# A helical minibinder against a Porticoccaceae sulfurtransferase

The target is a sulfurtransferase from a Porticoccaceae bacterium, possibly one domain of it: MVNSNKNLKKLDSWNSHVAEAFADELQIAFQEEHLEIVKLARSFFDEYGFSPSLRPLCKYIALNLETKKANGLYLNKLFPGSPAKNIAYIAGIPKPKNCL

The starting binder has 88 residues: SKEKKKVIIELLKENFKIFKVGDGLFEEFKELIQEADDDEVEDIMDDFDDELEKMEGEPEEERKEKFAKAPKKVIKKMKKKKKKKKKK

Predicted structure:
Amino acid sequence: MVNSNKNLKKLDSWNSHVAEAFADELQIAFQEEHLEIVKLARSFFDEYGFSPSLRPLCKYIALNLETKKANGLYLNKLFPGSPAKNIAYIAGIPKPKNCL
Amino acid sequence: SKEKKKVIIELLKENFKIFKVGDGLFEEFKELIQEADDDEVEDIMDDFDDELEKMEGEPEEERKEKFAKAPKKVIKKMKKKKKKKKKK
Repeated sequence: MVNSNKNLKKLDSWNSHVAEAFADELQIAFQEEHLEIVKLARSFFDEYGFSPSLRPLCKYIALNLETKKANGLYLNKLFPGSPAKNIAYIAGIPKPKNCL
Repeated sequence: SKEKKKVIIELLKENFKIFKVGDGLFEEFKELIQEADDDEVEDIMDDFDDELEKMEGEPEEERKEKFAKAPKKVIKKMKKKKKKKKKK
């Protein structure tokens, strides 16, 4: 099992430039749409003490951003493959427990 | 609503491209969404969220296969629900 050290705990030295570098490692062209989602994932972590899986993240997006963006198809478009896992990686927070 | 359906259809198109799902299945899904009411559209999106969440943490090859099957599962659910409404 391979887990990046970057996913073991929340990175405190994080900003949009760090996030873009992490997205590049995943071959994701980082844009404002990605940034707002990963910021919400970090806010979720700050509020609840753990990284969101797909469903909790979608609920958080609906409450704090836009319901149109609060679904798995939108997140998979931006972060293809394993959306919750990829979002956590870019956000510098641990992998969600549902994603091993 | 009409604009919500347009957004959802575009998202499905992008996702079907990502997982290389065939155009015929996309067209069938598009028709079903266009005929669906707001409750049915919400159920479709919830069903996709469930399928995507189940795929998290799976090896890439297994995710591709599961995602290719997800539209068929959702379509079957929709057709079954529409059958129930017609029988009423």

The site centres on a target helix bearing L73, N76 and K77, flanked by R55 and by the stretch from P80 to K85. Binder helices 1, 3 and 4 gather around L73, helix 3 also presents acidic side chains to R55, and the loop after it reaches target S82 and A84.

All structures and binding outcomes here come from computational prediction, not from measurement. Each candidate mutates the binder and is compared with the running best, initially the starting design.

## Candidate 1: E53->K

E53->K, in helix 3, brings a large predicted loss. The glutamate hydrogen-bonds to target S53 and the R55 backbone while lying against L54 and R55. With lysine, no reliable complex emerges, plausibly because it cannot accept those hydrogen bonds and puts positive charge beside an arginine.

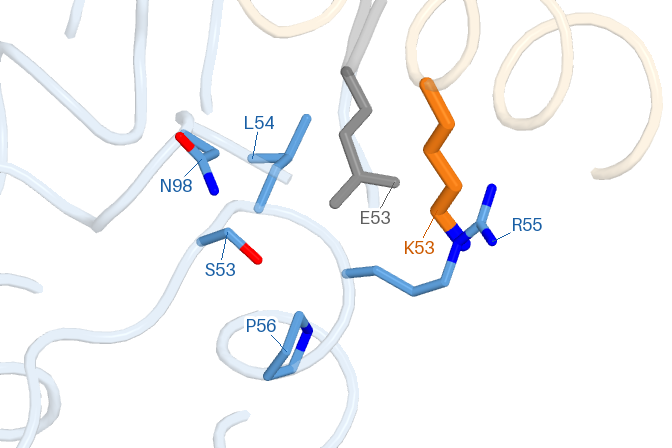
E53->K near target S53, L54 and R55, with the old side chain gray, the new one orange and target residues blue. Throughout, dashed lines are the polar contacts of just the one model drawn; the text follows the consensus of the predictions, so the two can differ.

## Candidate 2: E14->Q, D49->E, E56->Y

Together, E14->Q, D49->E and E56->Y are expected to reduce affinity sharply. Originally, E14 in helix 1 touches target K77, D49 in helix 3 bonds to the G72 backbone, and loop residue E56 bonds to the A84 backbone. The variant's placement is uncertain, and no single mutation can be blamed.

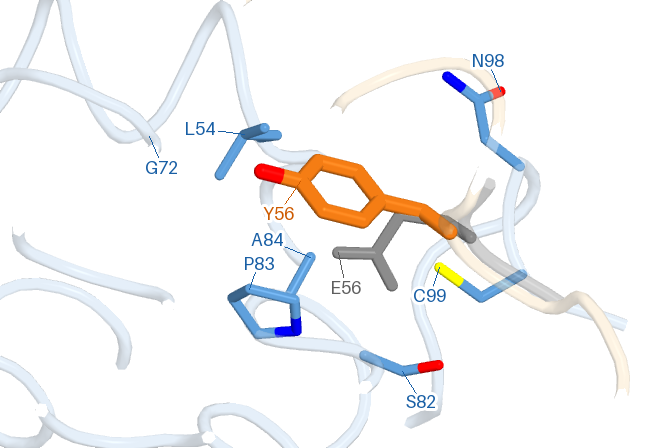
E56->Y laid onto the earlier design's pose, near target S82, A84 and C99.

## Candidate 3: L12->I, D49->L, E56->D

The combination of L12->I, D49->L and E56->D ranks far lower. It alters helix 1 where L12 meets target L73, shortens the loop's acid, and removes D49's ability to bond to G72. That last change is a plausible cost, but without a dependable model the cause remains open.

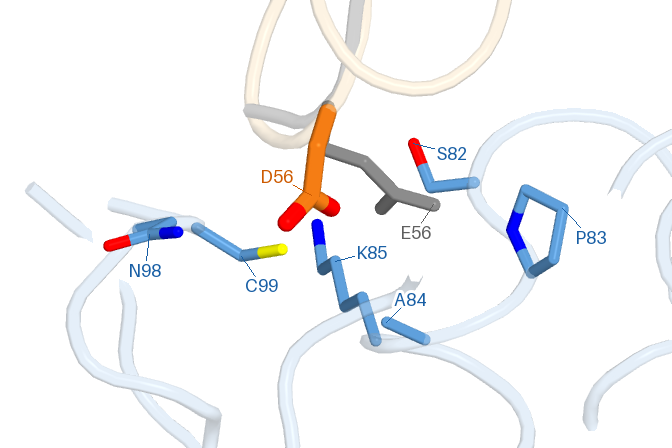
E56->D superimposed on the earlier pose, beside target S82, A84 and K85.

## Candidate 4: N15->M

With N15->M in helix 1, predicted affinity decreases steeply. The asparagine rests on target L73 and hydrogen-bonds to its backbone and to N76. Methionine lacks an equivalent polar group, which may explain why the binder finds no convincing position.

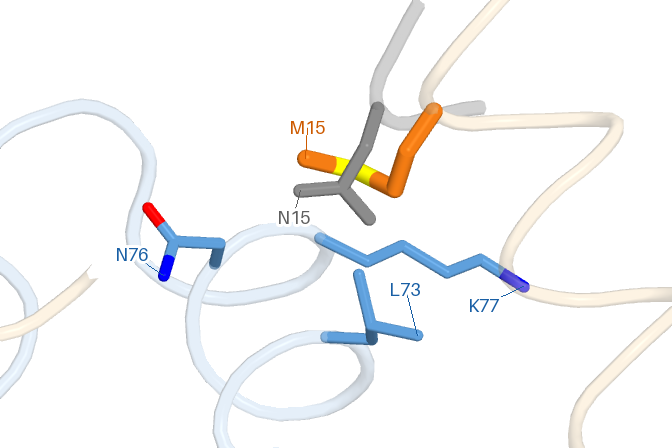
N15->M beside target L73, N76 and K77.

## Candidate 5: N15->T, D50->W, L52->M

N15->T, D50->W and L52->M leave the ranking about level, and are not retained. Threonine preserves the bond to the target L73 backbone, though not the one to N76. In helix 3, W50 trades a salt bridge with target R55 for packing, and M52 keeps G72 but loses L73 and N76. A new salt bridge from binder E14 to target K77 may offset some losses.

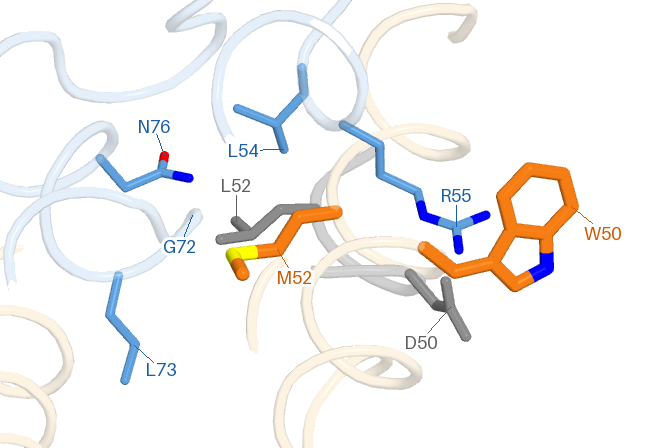
L52->M and D50->W near target R55, G72 and L73.

## Candidate 6: F48->I

F48->I, in helix 3, gives a predicted gain and becomes the running best. Both side chains offer a nonpolar surface to target L73. Elsewhere, binder E53 gains a bond to the target L54 backbone, while binder D46 loses its backbone bond to R55 and binder L52 leaves N76. These shifts do not clearly explain the gain.

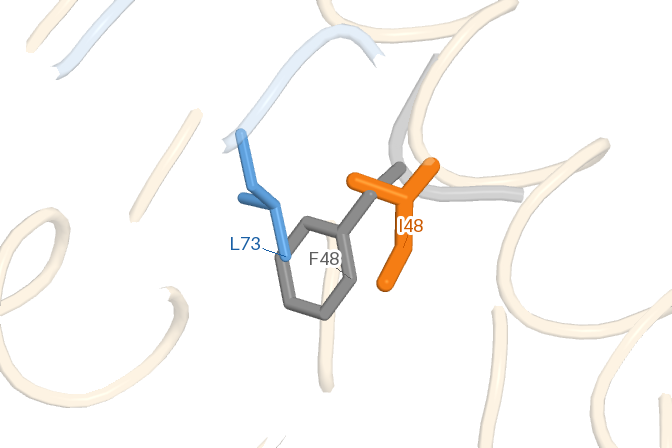
F48->I against target L73.

## Candidate 7: E56->D, R63->Q

Pairing E56->D with R63->Q is expected to enhance affinity, and both join I48 in the running best. The shorter aspartate keeps the bonds to the target A84 and K85 backbone, where amide groups suit a carboxylate, and touches C99 instead of P83. In helix 4, Q63 keeps the bond to the target G81 backbone and adds one to S82. Binder E53 also gains a backbone bond to target N98. Neither mutation can take sole credit.

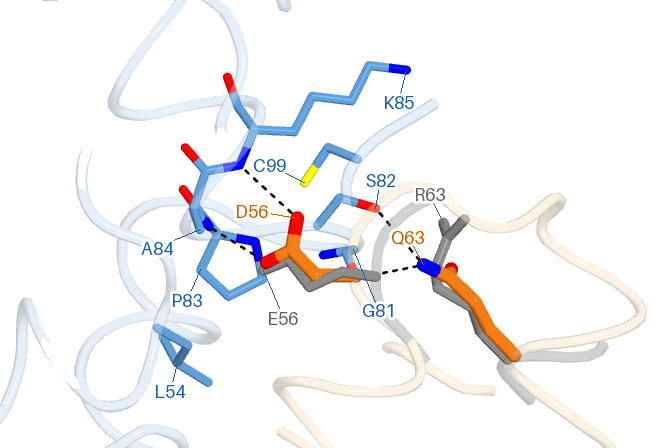
E56->D and R63->Q along target G81, S82, A84 and K85.

## Candidate 8: I18->L

I18->L, in helix 1, ranks lower. Isoleucine touches target N76 and P80, whereas leucine reaches only P80, and binder N15 also stops packing against N76. Branching close to the backbone seems to fill this space better.

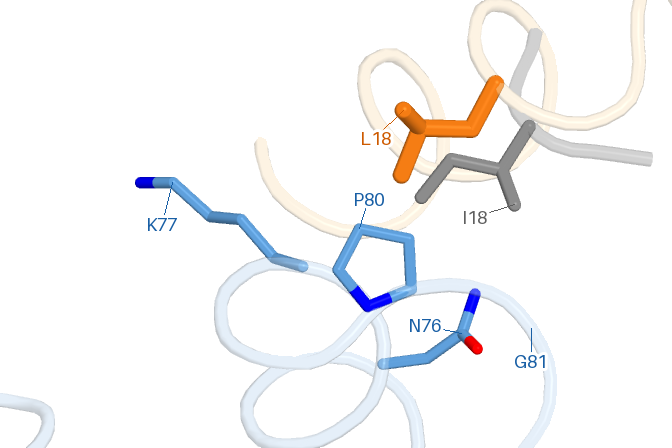
I18->L near target N76 and P80.

## Candidate 9: N15->L, F19->Y, D56->E

A large predicted loss follows N15->L, F19->Y and D56->E. Leucine lies against target L73, N76 and K77 but forfeits asparagine's hydrogen bonds. In helix 1, F19 sits on target N76 and G81, while Y19 only grazes P80 and G81. E56 keeps the loop's bonds, so helix 1 is the likelier source of trouble.

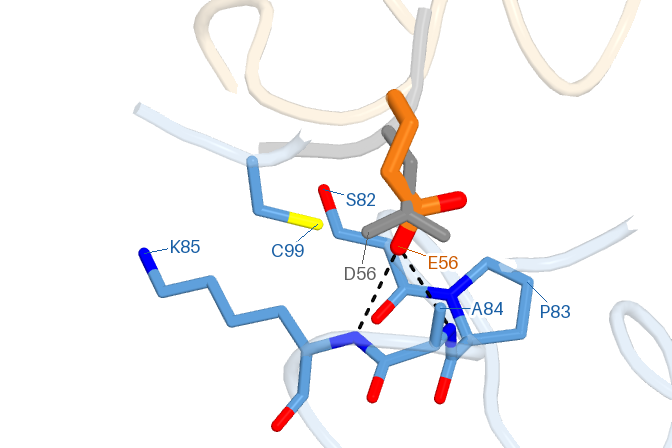
D56->E beside target S82, P83, A84 and K85.

## Candidate 10: N15->V, F19->W, Q63->S

The variant carrying N15->V, F19->W and Q63->S is far inferior by the score. Valine resembles threonine in shape but has no hydroxyl to bond to the target L73 backbone. W19 retains N76 but not G81, and the short S63 gives up the bonds to G81 and S82. Losing polar anchors in both helices probably outweighs the added contacts with target K77.

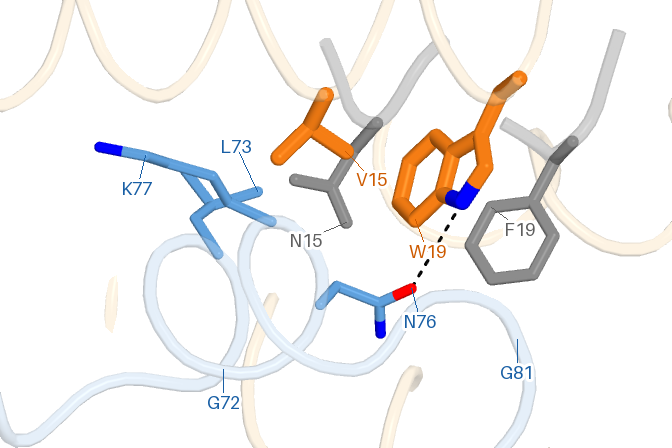
N15->V and F19->W near target L73, N76 and K77.

## Candidate 11: D46->S, D49->E, E58->K

Predicted affinity decreases with D46->S, D49->E and E58->K. In helix 3, serine replaces the salt bridge to target R55 with hydrogen bonds, while E49 still bonds to the G72 backbone. Loop position 58 only brushes target S82 either way. The reduced negative charge may matter, as may binder M45 losing target N71 and binder L11 losing K77.

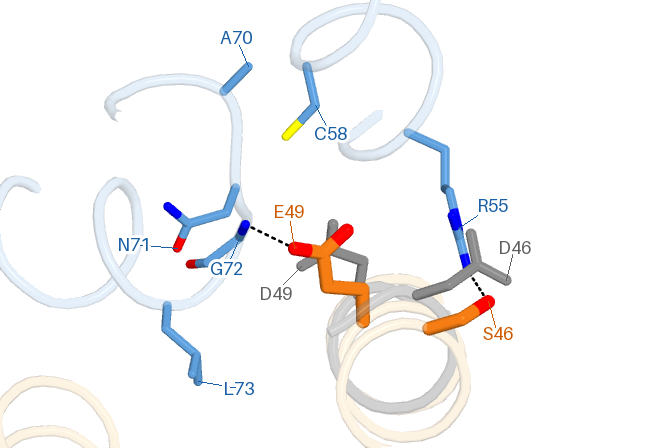
D49->E and D46->S near target R55, N71 and G72.

## Candidate 12: L12->F, L52->E

L12->F with L52->E ranks much lower. Both leucines touch target L73, and L52 also covers G72. A bulky ring could crowd this patch and a carboxylate could be costly to bury, but the variant yields no trustworthy arrangement in which to check either idea.

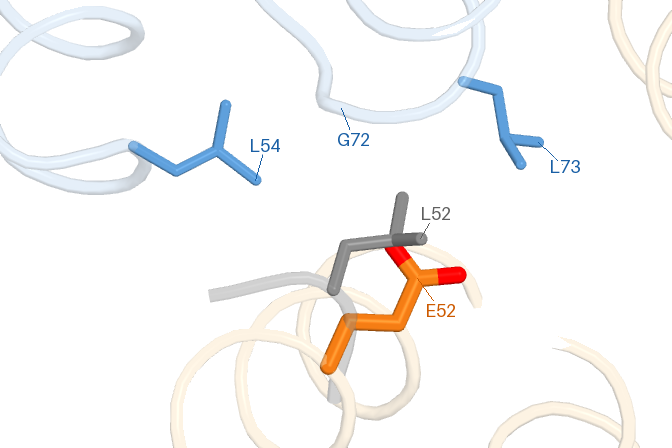
L52->E placed on the earlier pose, near target L54, G72 and L73.

## Candidate 13: N15->L, A68->K

N15->L and A68->K are expected to reduce affinity greatly. Position 68, in helix 4, has no stable contact with the target before or after. L15 still touches target L73 and N76 but bonds to neither, and binder L52 slips off L73. The result again suggests that packing alone is insufficient at position 15.

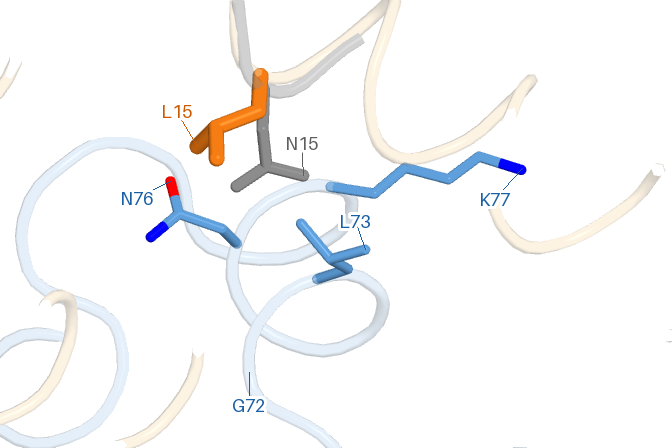
N15->L against target L73 and N76.

## Candidate 14: F19->Y, D56->E

F19->Y and D56->E, now with N15 intact, produce a predicted loss. Tyrosine gains a hydrogen bond to target N76 but leaves G81. Glutamate keeps the bonds to A84 and K85, while binder E53 loses its link to target N98. The decline is milder than in candidate 9, which points to N15->L as the extra cost there.

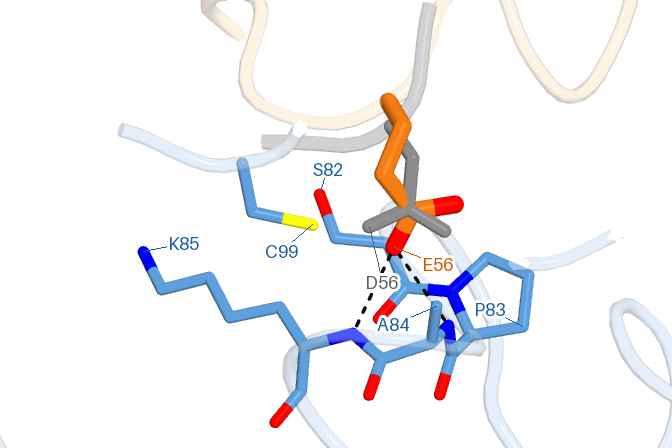
D56->E near target S82, A84, K85 and C99.

## Candidate 15: D46->H, E58->L

With D46->H and E58->L, predicted affinity is essentially unchanged, and the running best stands. Histidine hydrogen-bonds to target R55 and lies against it, apparently an adequate substitute for the salt bridge. Position 58 remains marginal to target S82.

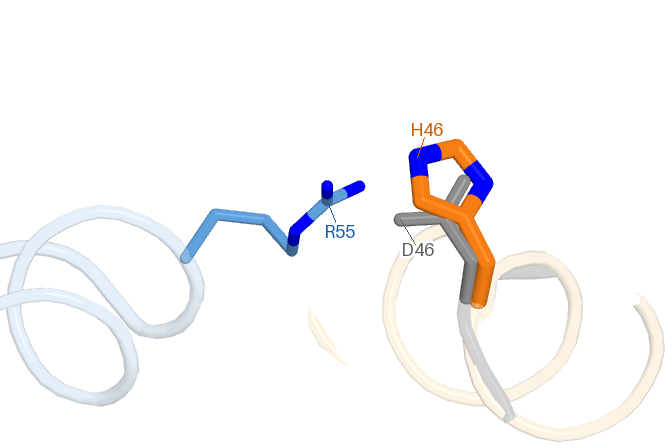
D46->H beside target R55.

## Candidate 16: L11->I, I18->Q, M55->Y

L11->I, I18->Q and M55->Y together rank far lower. In helix 1, L11 covers target L73, Y74 and K77, and I18 covers N76 and P80. Binder M55, in helix 3, scarcely reaches target S82. Disturbed helix 1 packing is a reasonable guess, though the variant's docking is too uncertain to confirm it.

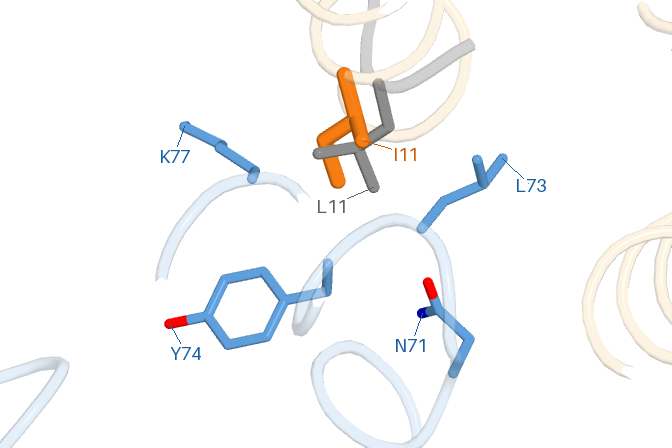
L11->I near target L73, Y74 and K77.

## Candidate 17: N15->W

N15->W causes a severe predicted loss. The large indole replaces a compact amide bonded to target N76 and the L73 backbone. It probably cannot fit the same space or reproduce those bonds, and no credible complex results.

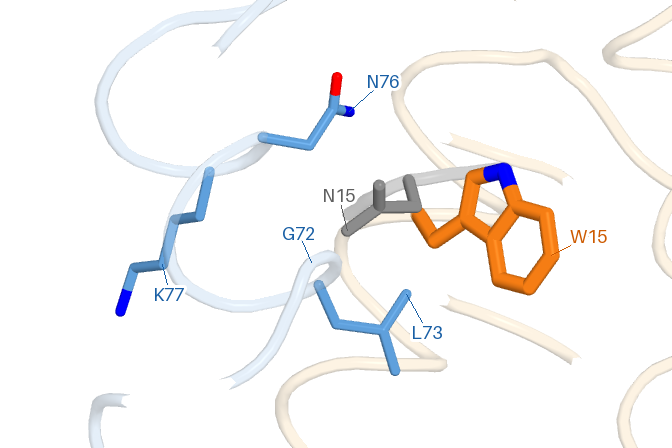
N15->W among target G72, L73, N76 and K77.

## Candidate 18: I48->F, Q63->R, P71->V

Predicted affinity increases with I48->F, Q63->R and P71->V, and all are carried forward. Restored F48 meets target L73 as isoleucine does. Restored R63 bonds to the target G81 backbone and packs there, giving up S82, while binder D46 regains its backbone bond to R55. Binder position 71 has no lasting target contact either way. Removing proline may steady helix 4, but its contribution is not isolated.

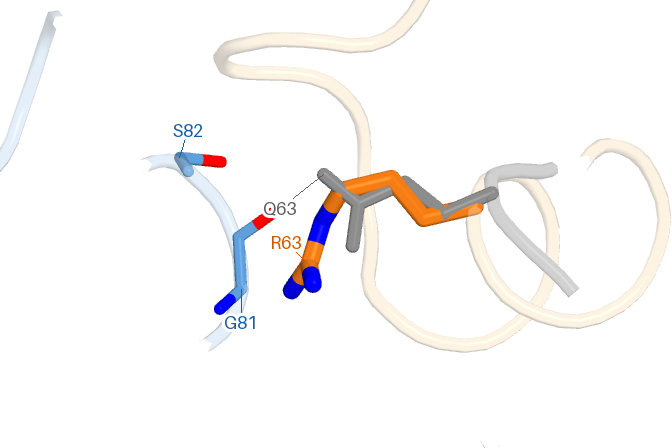
Q63->R beside target G81 and S82.

## The resulting design

Candidate 18 is the best overall: SKEKKKVIIELLKENFKIFKVGDGLFEEFKELIQEADDDEVEDIMDDFDDELEKMDGEPEEERKEKFAKAVKKVIKKMKKKKKKKKKK

It ranks far higher than the start, with a confidently predicted interface, yet differs only by E56->D and P71->V.

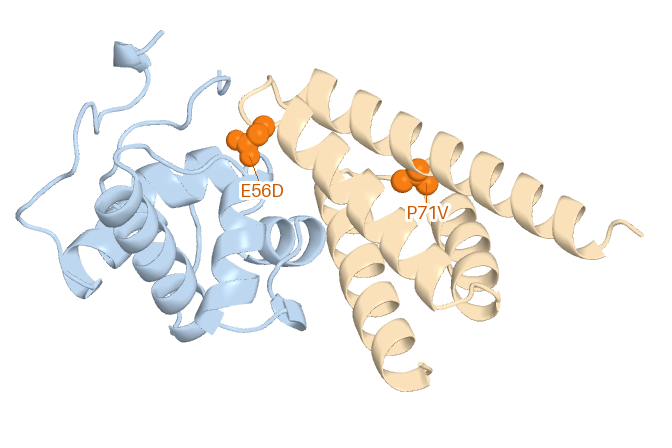
The final complex, with the target pale blue, the binder pale orange and side chains that differ from the start as orange spheres.

## What this target wants

The predictions favor a nonpolar surround for target L73, supplied by binder L11, L12, M45, L52 and either phenylalanine or isoleucine at 48. Beside it, I18 and F19 cover target P80 and N76. Binder position 15 needs a small polar side chain that bonds to the L73 backbone. Asparagine serves, threonine is tolerated in one combination, and every variant with a hydrophobic replacement ranks far lower.

Near target R55, the predictions favor keeping binder E53 and D49, the latter bonded to G72. Binder positions 46 and 50 are more flexible, each giving up its salt bridge in a candidate that ranks level. The loop suits an acid at 56, with aspartate in the highest-ranking designs, to engage the target A84 and K85 backbone. Binder position 63 suits a long hydrogen-bond donor, arginine or glutamine, that reaches G81.

The clearest things to avoid are lysine at binder position 53, hydrophobic or bulky residues at 15, and leucine at 18. Charge at 52 and larger rings at 19 are also suspect, although they appear only alongside other mutations.